Varying an antibody Fv against an acyl carrier protein

A helix-borne glutamate stood out in the site on the target, an acyl carrier protein from Actinomycetes. Loops of the starting antibody Fv gathered around it, making hydrogen bonds to both its side chain and its backbone.

Target sequence: MNRDIRAELTRMLSEEMSIAPERVHDDAGLIADLGFDSIAFTMGVVAIEERLGVVVSTERLLGCRTFGDIVAIVEAAGIPA

Starting Fv: VH: QVQLQESGPGLVKPSETLSLTCTVSGFSISLGQWHWVRQAPGKGLEWLGVVNGEENTAYNTPFTSRLTISVDTSKNQFSLKLSSVTAADTAVYYCARLKYYALAHWGQGTLVTVSS VL: EIVLTQSPDFQSVTPKEKVTITCRASQSVDTSLHWYQQKPDQSPKLLIKHASELASGIPSRFSGSGSGTDFTLTINSLEAEDAATYYCQQNYDWPFTFGQGTKLEIK

Predicted structure:
Amino acid sequence: MNRDIRAELTRMLSEEMSIAPERVHDDAGLIADLGFDSIAFTMGVVAIEERLGVVVSTERLLGCRTFGDIVAIVEAAGIPA
Amino acid sequence: QVQLQESGPGLVKPSETLSLTCTVSGFSISLGQWHWVRQAPGKGLEWLGVVNGEENTAYNTPFTSRLTISVDTSKNQFSLKLSSVTAADTAVYYCARLKYYALAHWGQGTLVTVSS
Amino acid sequence: EIVLTQSPDFQSVTPKEKVTITCRASQSVDTSLHWYQQKPDQSPKLLIKHASELASGIPSRFSGSGSGTDFTLTINSLEAEDAATYYCQQNYDWPFTFGQGTKLEIK
């Protein structure tokens, strides 16, 4: 909850996918602007769990259109079950 | 452009249930955190609770027995029910969206008066 | 729960002067401290997030600083439209809490 999820996710994209941080904005399309393919989505689920400790299903991540959508899903996981 | 708008009755009788709906446009309610905050006349902001698209919730301590926050994804709405109201529950009620760890988007607020 | 105490409760200030508002948390909130502005009959508006990051569309005369328990909102050259009530808010831990507010008026 107290993590800067946006900064962590931006760092992940830079380190794992060589996406320059200046390209990463809430409205950036995952596919259209950042070049995500099916492998990137699957690896994104694993990386989010490994680096942030948050479990997000592949189905939920595939439903995201923009970088801002991913941030929103990870932030939502901060509410205890 | 994310927009939030509160709706519901402006007058509620004591001991009854206050019921409000927040309609969200421009963003899917299945994503993110959706908050209720209130402000009694002349007083400060009071956080009430939060819900996500999976209906996980957290409530402020004084409200845990009276407050229910829920989501209707088919209408892109989330709602608040506060039972057993008294005059102390008279307030402007705001819905808000958390974005990048702060409450970045707010509805315009709706005044609810609790009176006989 | 984490209590946020603002100082002062009220301040009457002259335009173009520097204004400082403080927020003290009852325990560390790291940088999970945010500032909001509320004008009469309006919804709160996000000013500063993460203690020091200016929100989109906010004039550069606003700035924030601090970490842990002590935080400051600064208005470097006060404008007439800055007359409002200012709130700090933490989301380090549940429940979210707000400070009691600081009302600024223009002389």

Binder residues are marked HC (heavy chain) or LC (light chain), unmarked residues belong to the target, and numbering is sequential along each chain. The glutamate was Glu75. The site also took in its helical neighbours, the charged Arg60 and Asp26, and both ends of the protein, including Ile79 and Pro80.

All structures and effects on binding were computed rather than measured. Each variant was built on the best design so far, called the template.

1. HC p.Asn56Ile/p.Leu98Lys had the predicted consequence of greatly weakened binding. In the template, HC Asn56 lay against Ile79 and HC Leu98 against Glu75. The variant could not be placed reliably on the target, so its new contacts were unknown. Lysine might seem a natural partner for glutamate, but burying a charge can cost more than a salt bridge repays.

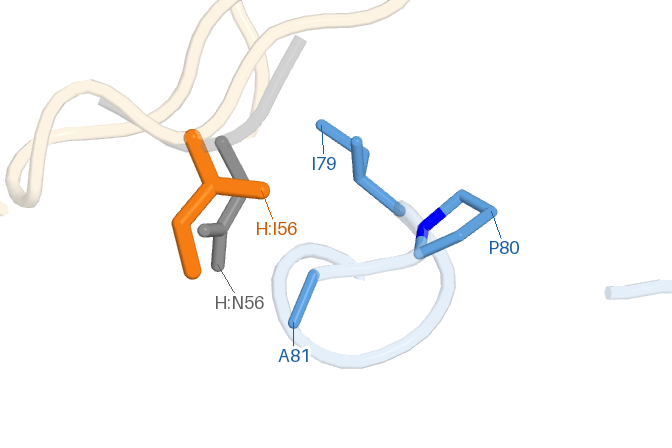
HC p.Asn56Ile is overlaid on the template's pose near Ile79, Pro80 and Ala81, with the old side chain gray, the new one orange and target residues blue. Each close-up shows one of several predicted models, with close polar atoms joined by dashes; a bond that most other predictions lack is treated as absent in the text.

2. Relative to the template, HC p.Gly32Ala/p.Tyr100Phe made the Fv a much poorer predicted binder. HC Gly32 had formed a backbone hydrogen bond with Ala72, while HC Tyr100 rested on Arg6, Asp26 and Val71 and hydrogen-bonded to Asp26. No dependable complex emerged. Phenylalanine lacks the hydroxyl for that bond, and alanine's methyl group may have crowded the close approach to the helix.

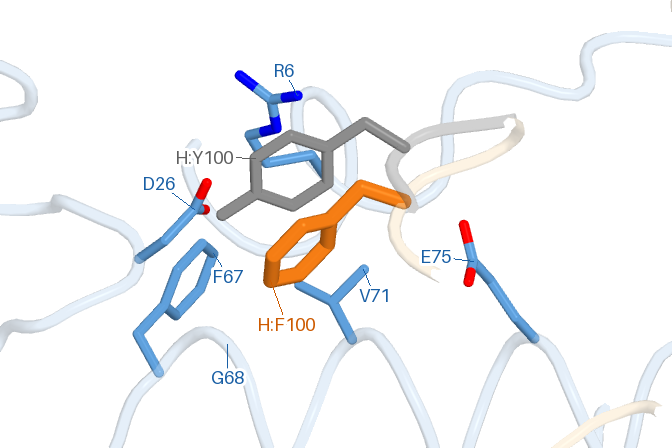
HC p.Tyr100Phe is shown with Arg6, Asp26, Val71 and Glu75.

3. The HC p.Lys99Asn/p.Tyr100Gln variant was expected to bind less avidly than the template. Both original residues, in CDR-H3, had engaged Asp26, the lysine through a salt bridge. The new arrangement was uncertain, but neutral amides could supply neither the positive charge nor the broad aromatic face that had met this patch.

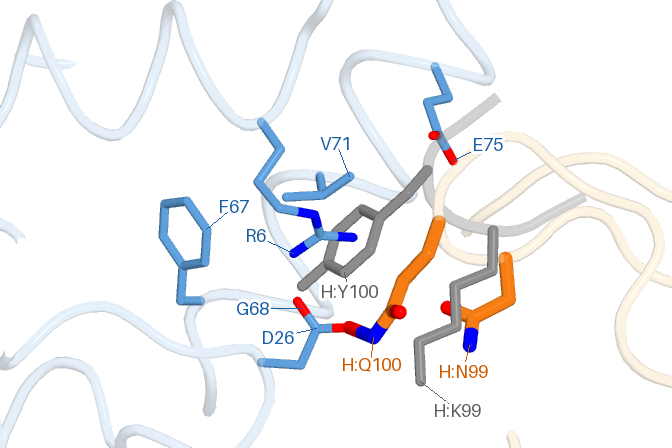
HC p.Lys99Asn/p.Tyr100Gln appears beside Arg6, Asp26, Val71 and Glu75.

4. The HC p.Val51Ile/p.Lys99Tyr variant was predicted to associate with the target less readily than the template. HC Val51 had only grazed Ile79, whereas HC Lys99 had paired with Asp26. Losing that charge again seemed the likelier cause, although the paired mutations and an unsettled pose left the question open.

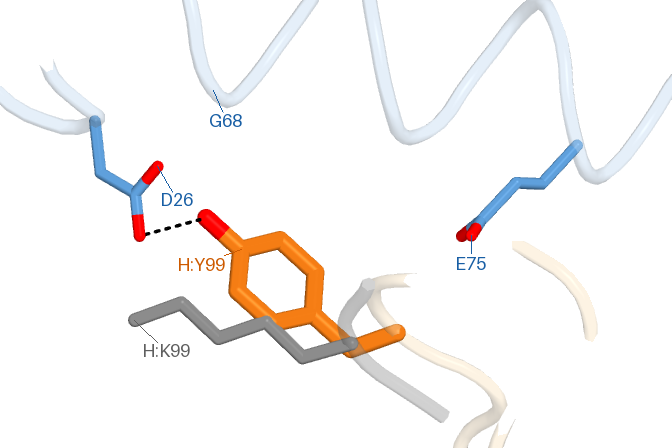
HC p.Lys99Tyr is drawn with Asp26, Gly68 and Glu75.

5. For HC p.Glu54Ser/LC p.Phe96Tyr, the computed consequence was sharply weakened binding. HC Glu54 in CDR-H2 had formed a salt bridge with Arg60, which a short, neutral serine cannot reproduce. LC Phe96 had made no consistent target contact, but an indirect effect of its new hydroxyl remained possible. The variant had no trustworthy binding geometry.

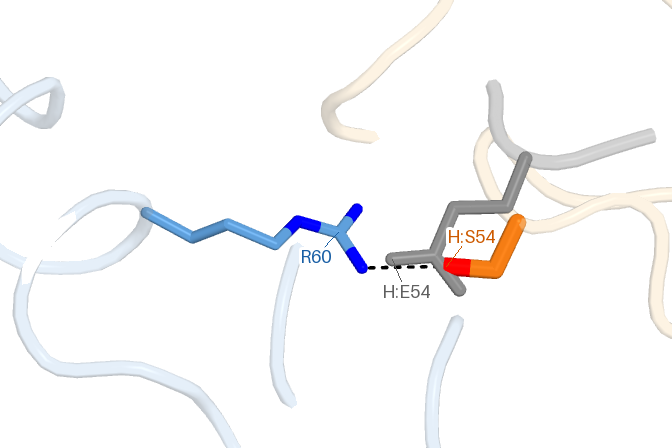
HC p.Glu54Ser is shown near Arg60.

6. HC p.Gln33Ser/p.Lys99Val made the Fv a far poorer binder than the template in the prediction. HC Gln33 had lain across Glu75 and Ile79 and hydrogen-bonded to the Glu75 backbone. Serine was probably too short for that job, and valine removed the charge facing Asp26, though the modelled complex was too uncertain to confirm either explanation.

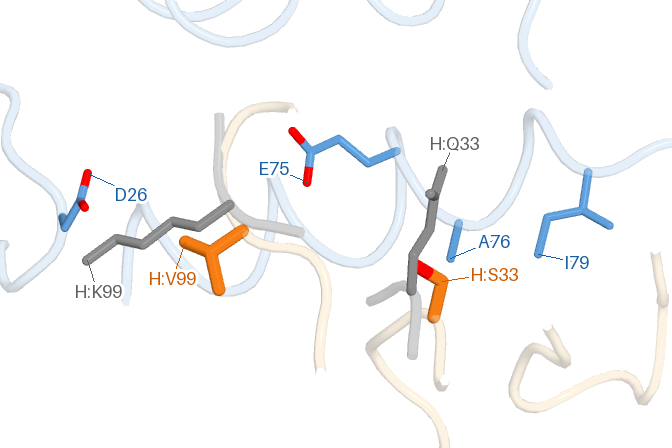
HC p.Gln33Ser/p.Lys99Val appears with Asp26, Glu75, Ala76 and Ile79.

7. The HC p.Ala58Phe/LC p.Tyr92Asp variant was expected to bind more avidly than the template. HC Ala58 had scarcely reached Ile79, but the larger phenylalanine settled against Pro80, and aromatic rings commonly pair well with proline. LC position 92 only brushed Met1 and Asn2, before and after. The added packing offered a plausible explanation, although neither mutation was tested alone. Both were carried into the new template.

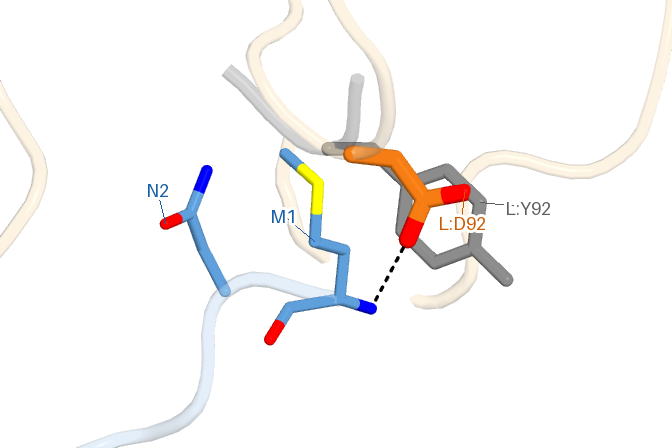
LC p.Tyr92Asp is drawn beside Met1 and Asn2.

8. With HC p.Asn52Trp/LC p.Asn91Met, the Fv was predicted to associate far less readily than the template. HC Asn52 had nestled against Ala76 and Ile79, hydrogen-bonding to the Ala76 backbone, and LC Asn91 had touched Asn2 and bonded to it through its own backbone. No clear pose resulted. Tryptophan may have been too bulky for a space that suited a small amide.

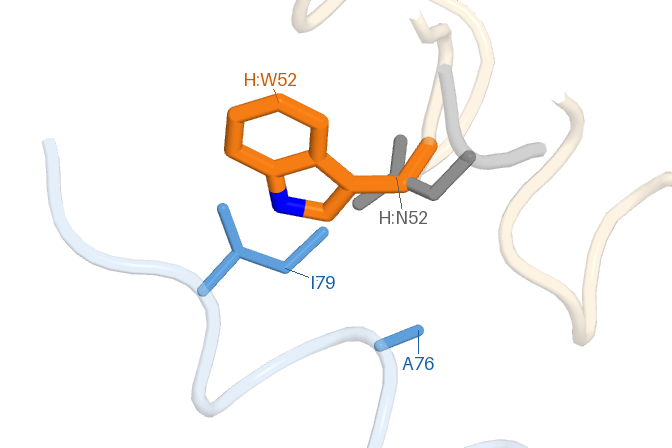
HC p.Asn52Trp is shown with Ala76 and Ile79.

9. The modelled consequence of HC p.Arg97Ile/p.Tyr101Trp was much weaker binding. HC Tyr101 had lain along Asn2 through Ile5, bonding to the Arg3 backbone and, through its own backbone, to Glu75. The larger indole may not have fitted there. HC Arg97 had hardly met Ala72 but might have supported the shape of CDR-H3. The variant's placement was too doubtful to help separate these ideas.

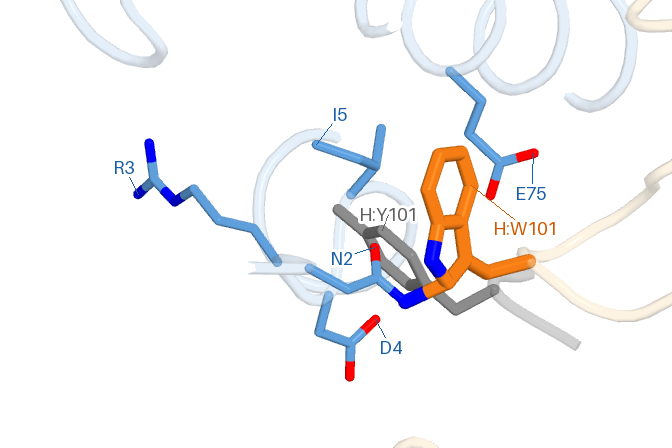
HC p.Tyr101Trp appears with Asn2, Arg3, Asp4, Ile5 and Glu75.

10. Relative to the template, HC p.Glu54Ser/LC p.Asp92Tyr produced a far poorer predicted binder, with no reliable pose. The LC mutation merely restored the starting tyrosine at the fringe near Met1 and Asn2. Since variant 5 had also lost HC Glu54, suspicion fell on the missing salt bridge to Arg60, though neither variant isolated it.

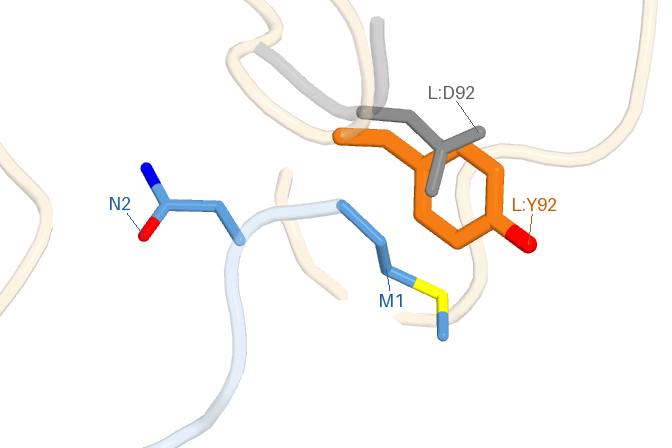
LC p.Asp92Tyr is shown beside Met1 and Asn2.

11. The HC p.Ser30Glu/p.Gln33Ile variant was expected to bind much less avidly than the template. HC Ser30 had bonded to Arg60 through its backbone, so a glutamate side chain there had no assured route to that arginine. Isoleucine could not replace the side-chain hydrogen bond from HC Gln33 to the Glu75 backbone. The new contacts remained unresolved.

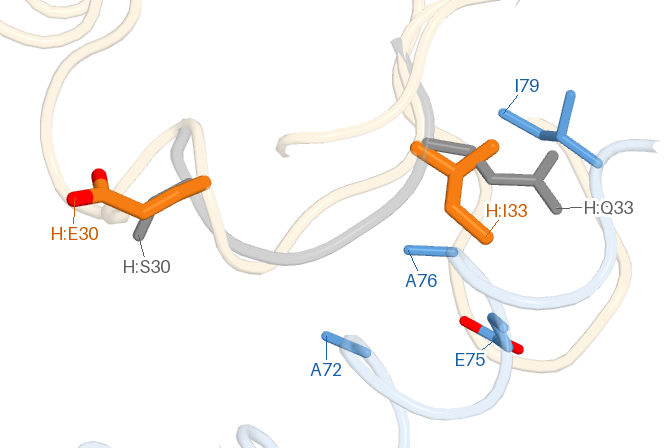
HC p.Ser30Glu/p.Gln33Ile is overlaid on the template's pose near Ala72, Glu75, Ala76 and Ile79.

12. The HC p.Leu31Val/p.Tyr100Trp variant was computed to associate much less readily than the template. HC Leu31 had leaned on Asp69 and Ile73, which the shorter valine might not have reached. Tryptophan kept HC position 100 aromatic but enlarged the ring and dropped the hydroxyl that had served Asp26. Without a credible pose, both explanations stayed tentative.

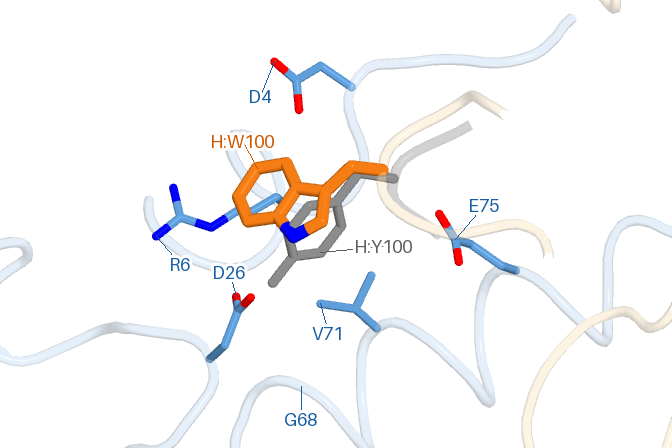
HC p.Tyr100Trp is overlaid on the template's pose near Arg6, Asp26, Val71 and Glu75.

13. HC p.Gly32Val/p.Tyr101Gln led to severely weakened predicted binding and an ill-defined complex. As with alanine in variant 2, a side chain at HC position 32 may have obstructed the backbone's approach to Ala72. At HC position 101, polar glutamine was perhaps a poor substitute for the surface that had covered hydrophobic Ile5.

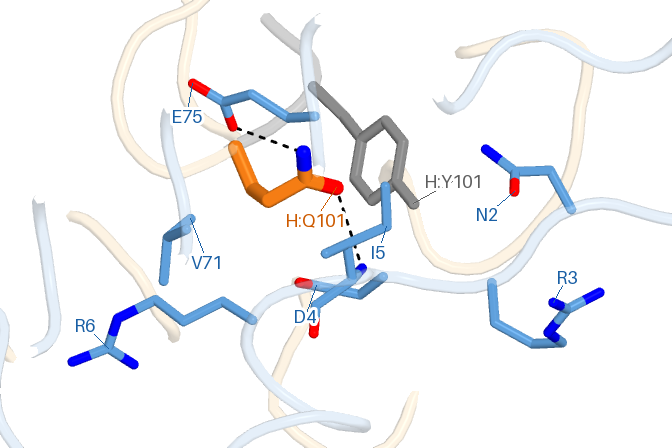
HC p.Tyr101Gln is drawn with Asn2, Arg3, Asp4, Ile5 and Glu75.

14. Compared with the template, HC p.Leu31His/p.Leu98Arg made the Fv a much poorer predicted binder. Leucines that had rested on the helix, at Asp69 and Ile73 and at Glu75, gave way to polar residues whose contacts could not be established. As in variant 1, a positive charge near Glu75 brought no evident benefit, suggesting that HC position 98 needed nonpolar packing.

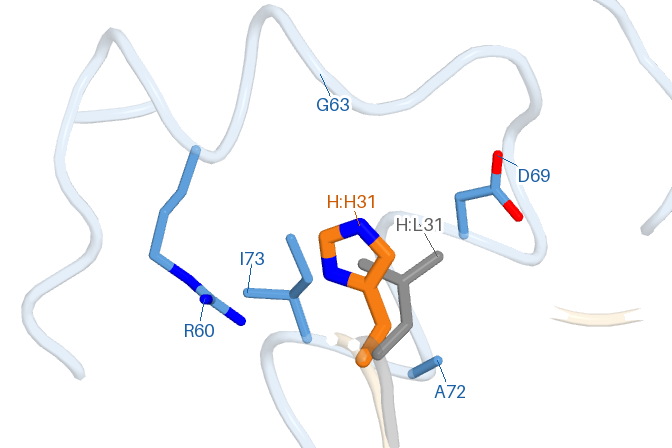
HC p.Leu31His is overlaid on the template's pose near Arg60, Asp69, Ala72 and Ile73.

15. The HC p.Gln33Ile/p.Tyr101Asn variant was expected to bind far less avidly than the template. Isoleucine again removed the amide that had bonded to the Glu75 backbone, and asparagine was probably too short and polar to cover Ile5. No convincing pose was available to check either inference.

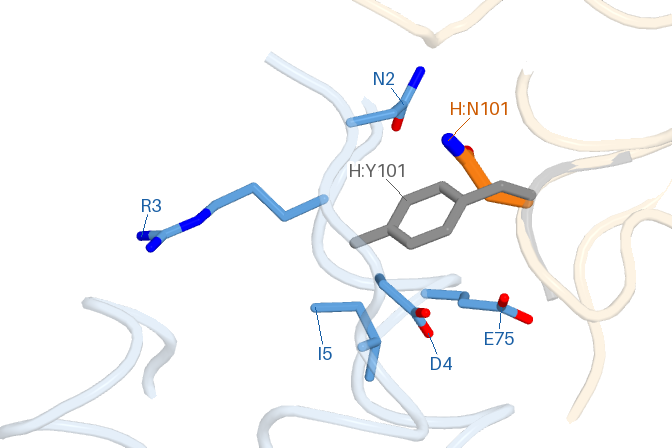
HC p.Tyr101Asn is overlaid on the template's pose near Asn2, Arg3, Asp4, Ile5 and Glu75.

16. The HC p.Phe58Met/p.Tyr101Met variant was predicted to associate far more readily than the template. HC Met58 preserved the packing against Pro80. HC Met101 gave up the contacts with Arg3 and Asp4, including the hydrogen bond to Arg3, but still touched Asn2 and Ile5. It also kept its backbone bond to Glu75 and now packed against that residue. A flexible, nonpolar chain may have fitted this space better than rings or amides did, although the gain could not be assigned to either methionine alone. Both entered the template.

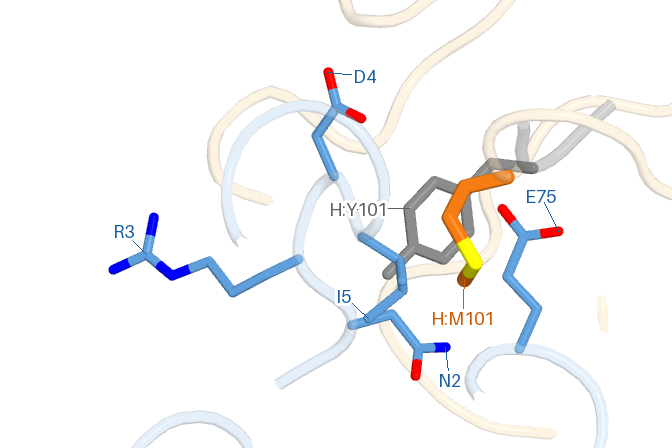
HC p.Tyr101Met is shown with Asn2, Arg3, Asp4, Ile5 and Glu75.

17. The computed consequence of HC p.Leu98His/LC p.Asn91Gln was greatly weakened binding, with no secure placement on the target. Histidine, like lysine and arginine before it, put a polar group where HC Leu98 had pressed against Glu75. LC Asn91 had bonded to Asn2 through its backbone, which glutamine could in principle also do, so the contacts explained no loss there.

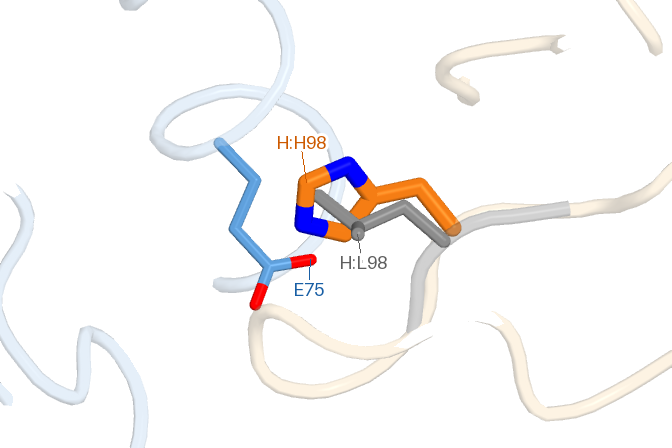
HC p.Leu98His is overlaid on the template's pose beside Glu75.

The best design was variant 16, which differed from the start by HC p.Ala58Met/HC p.Tyr101Met/LC p.Tyr92Asp. Its predicted binding was far better than that of the starting Fv, and its interface was modelled with moderate confidence.

Final Fv: VH: QVQLQESGPGLVKPSETLSLTCTVSGFSISLGQWHWVRQAPGKGLEWLGVVNGEENTMYNTPFTSRLTISVDTSKNQFSLKLSSVTAADTAVYYCARLKYMALAHWGQGTLVTVSS VL: EIVLTQSPDFQSVTPKEKVTITCRASQSVDTSLHWYQQKPDQSPKLLIKHASELASGIPSRFSGSGSGTDFTLTINSLEAEDAATYYCQQNDDWPFTFGQGTKLEIK

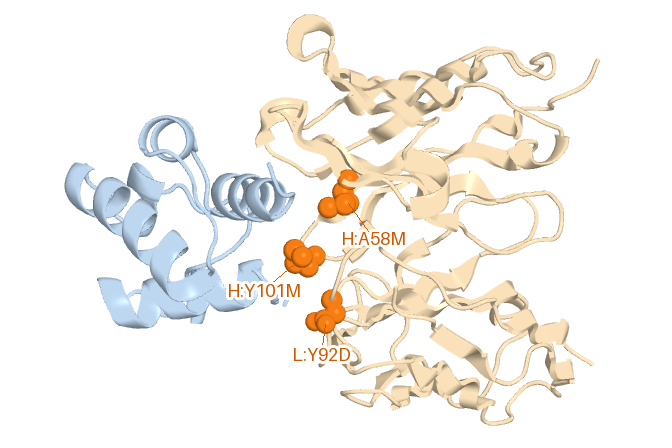
The whole final complex shows the target in pale blue and the binder in pale orange, with side chains that differ from the start as orange spheres.

The predictions favored a binder that held Glu75 through hydrogen bonds and close packing. The backbones of HC Tyr100 and HC Met101 bonded to it, the HC Gln33 amide reached its backbone, and nonpolar HC Leu98 and HC Met101 lay against it. Along the same helix, HC Phe27 and HC Leu31 supplied hydrophobic surface, and the small amide of HC Asn52 met Ala76. Complementary charges were favored at HC Glu54, facing Arg60, and HC Lys99, facing Asp26 alongside the HC Tyr100 hydroxyl.

At Ile79 and Pro80, the preferred design offered mainly hydrophobic cover from HC Val50, LC Trp94 and a side chain longer than alanine at HC position 58. At the target's other end, LC Ser32 and LC Asn91 hydrogen-bonded with Asn2, and LC His50 with Asp4.

Because mutations always came in pairs, each positional preference remained an inference. Within that limit, the predictions argued against polar or basic residues at HC position 98, added bulk at HC Gly32 or HC Asn52, tryptophan or amides at HC position 101, and removing the side chains that bonded to Asp26, Arg60 and the Glu75 backbone.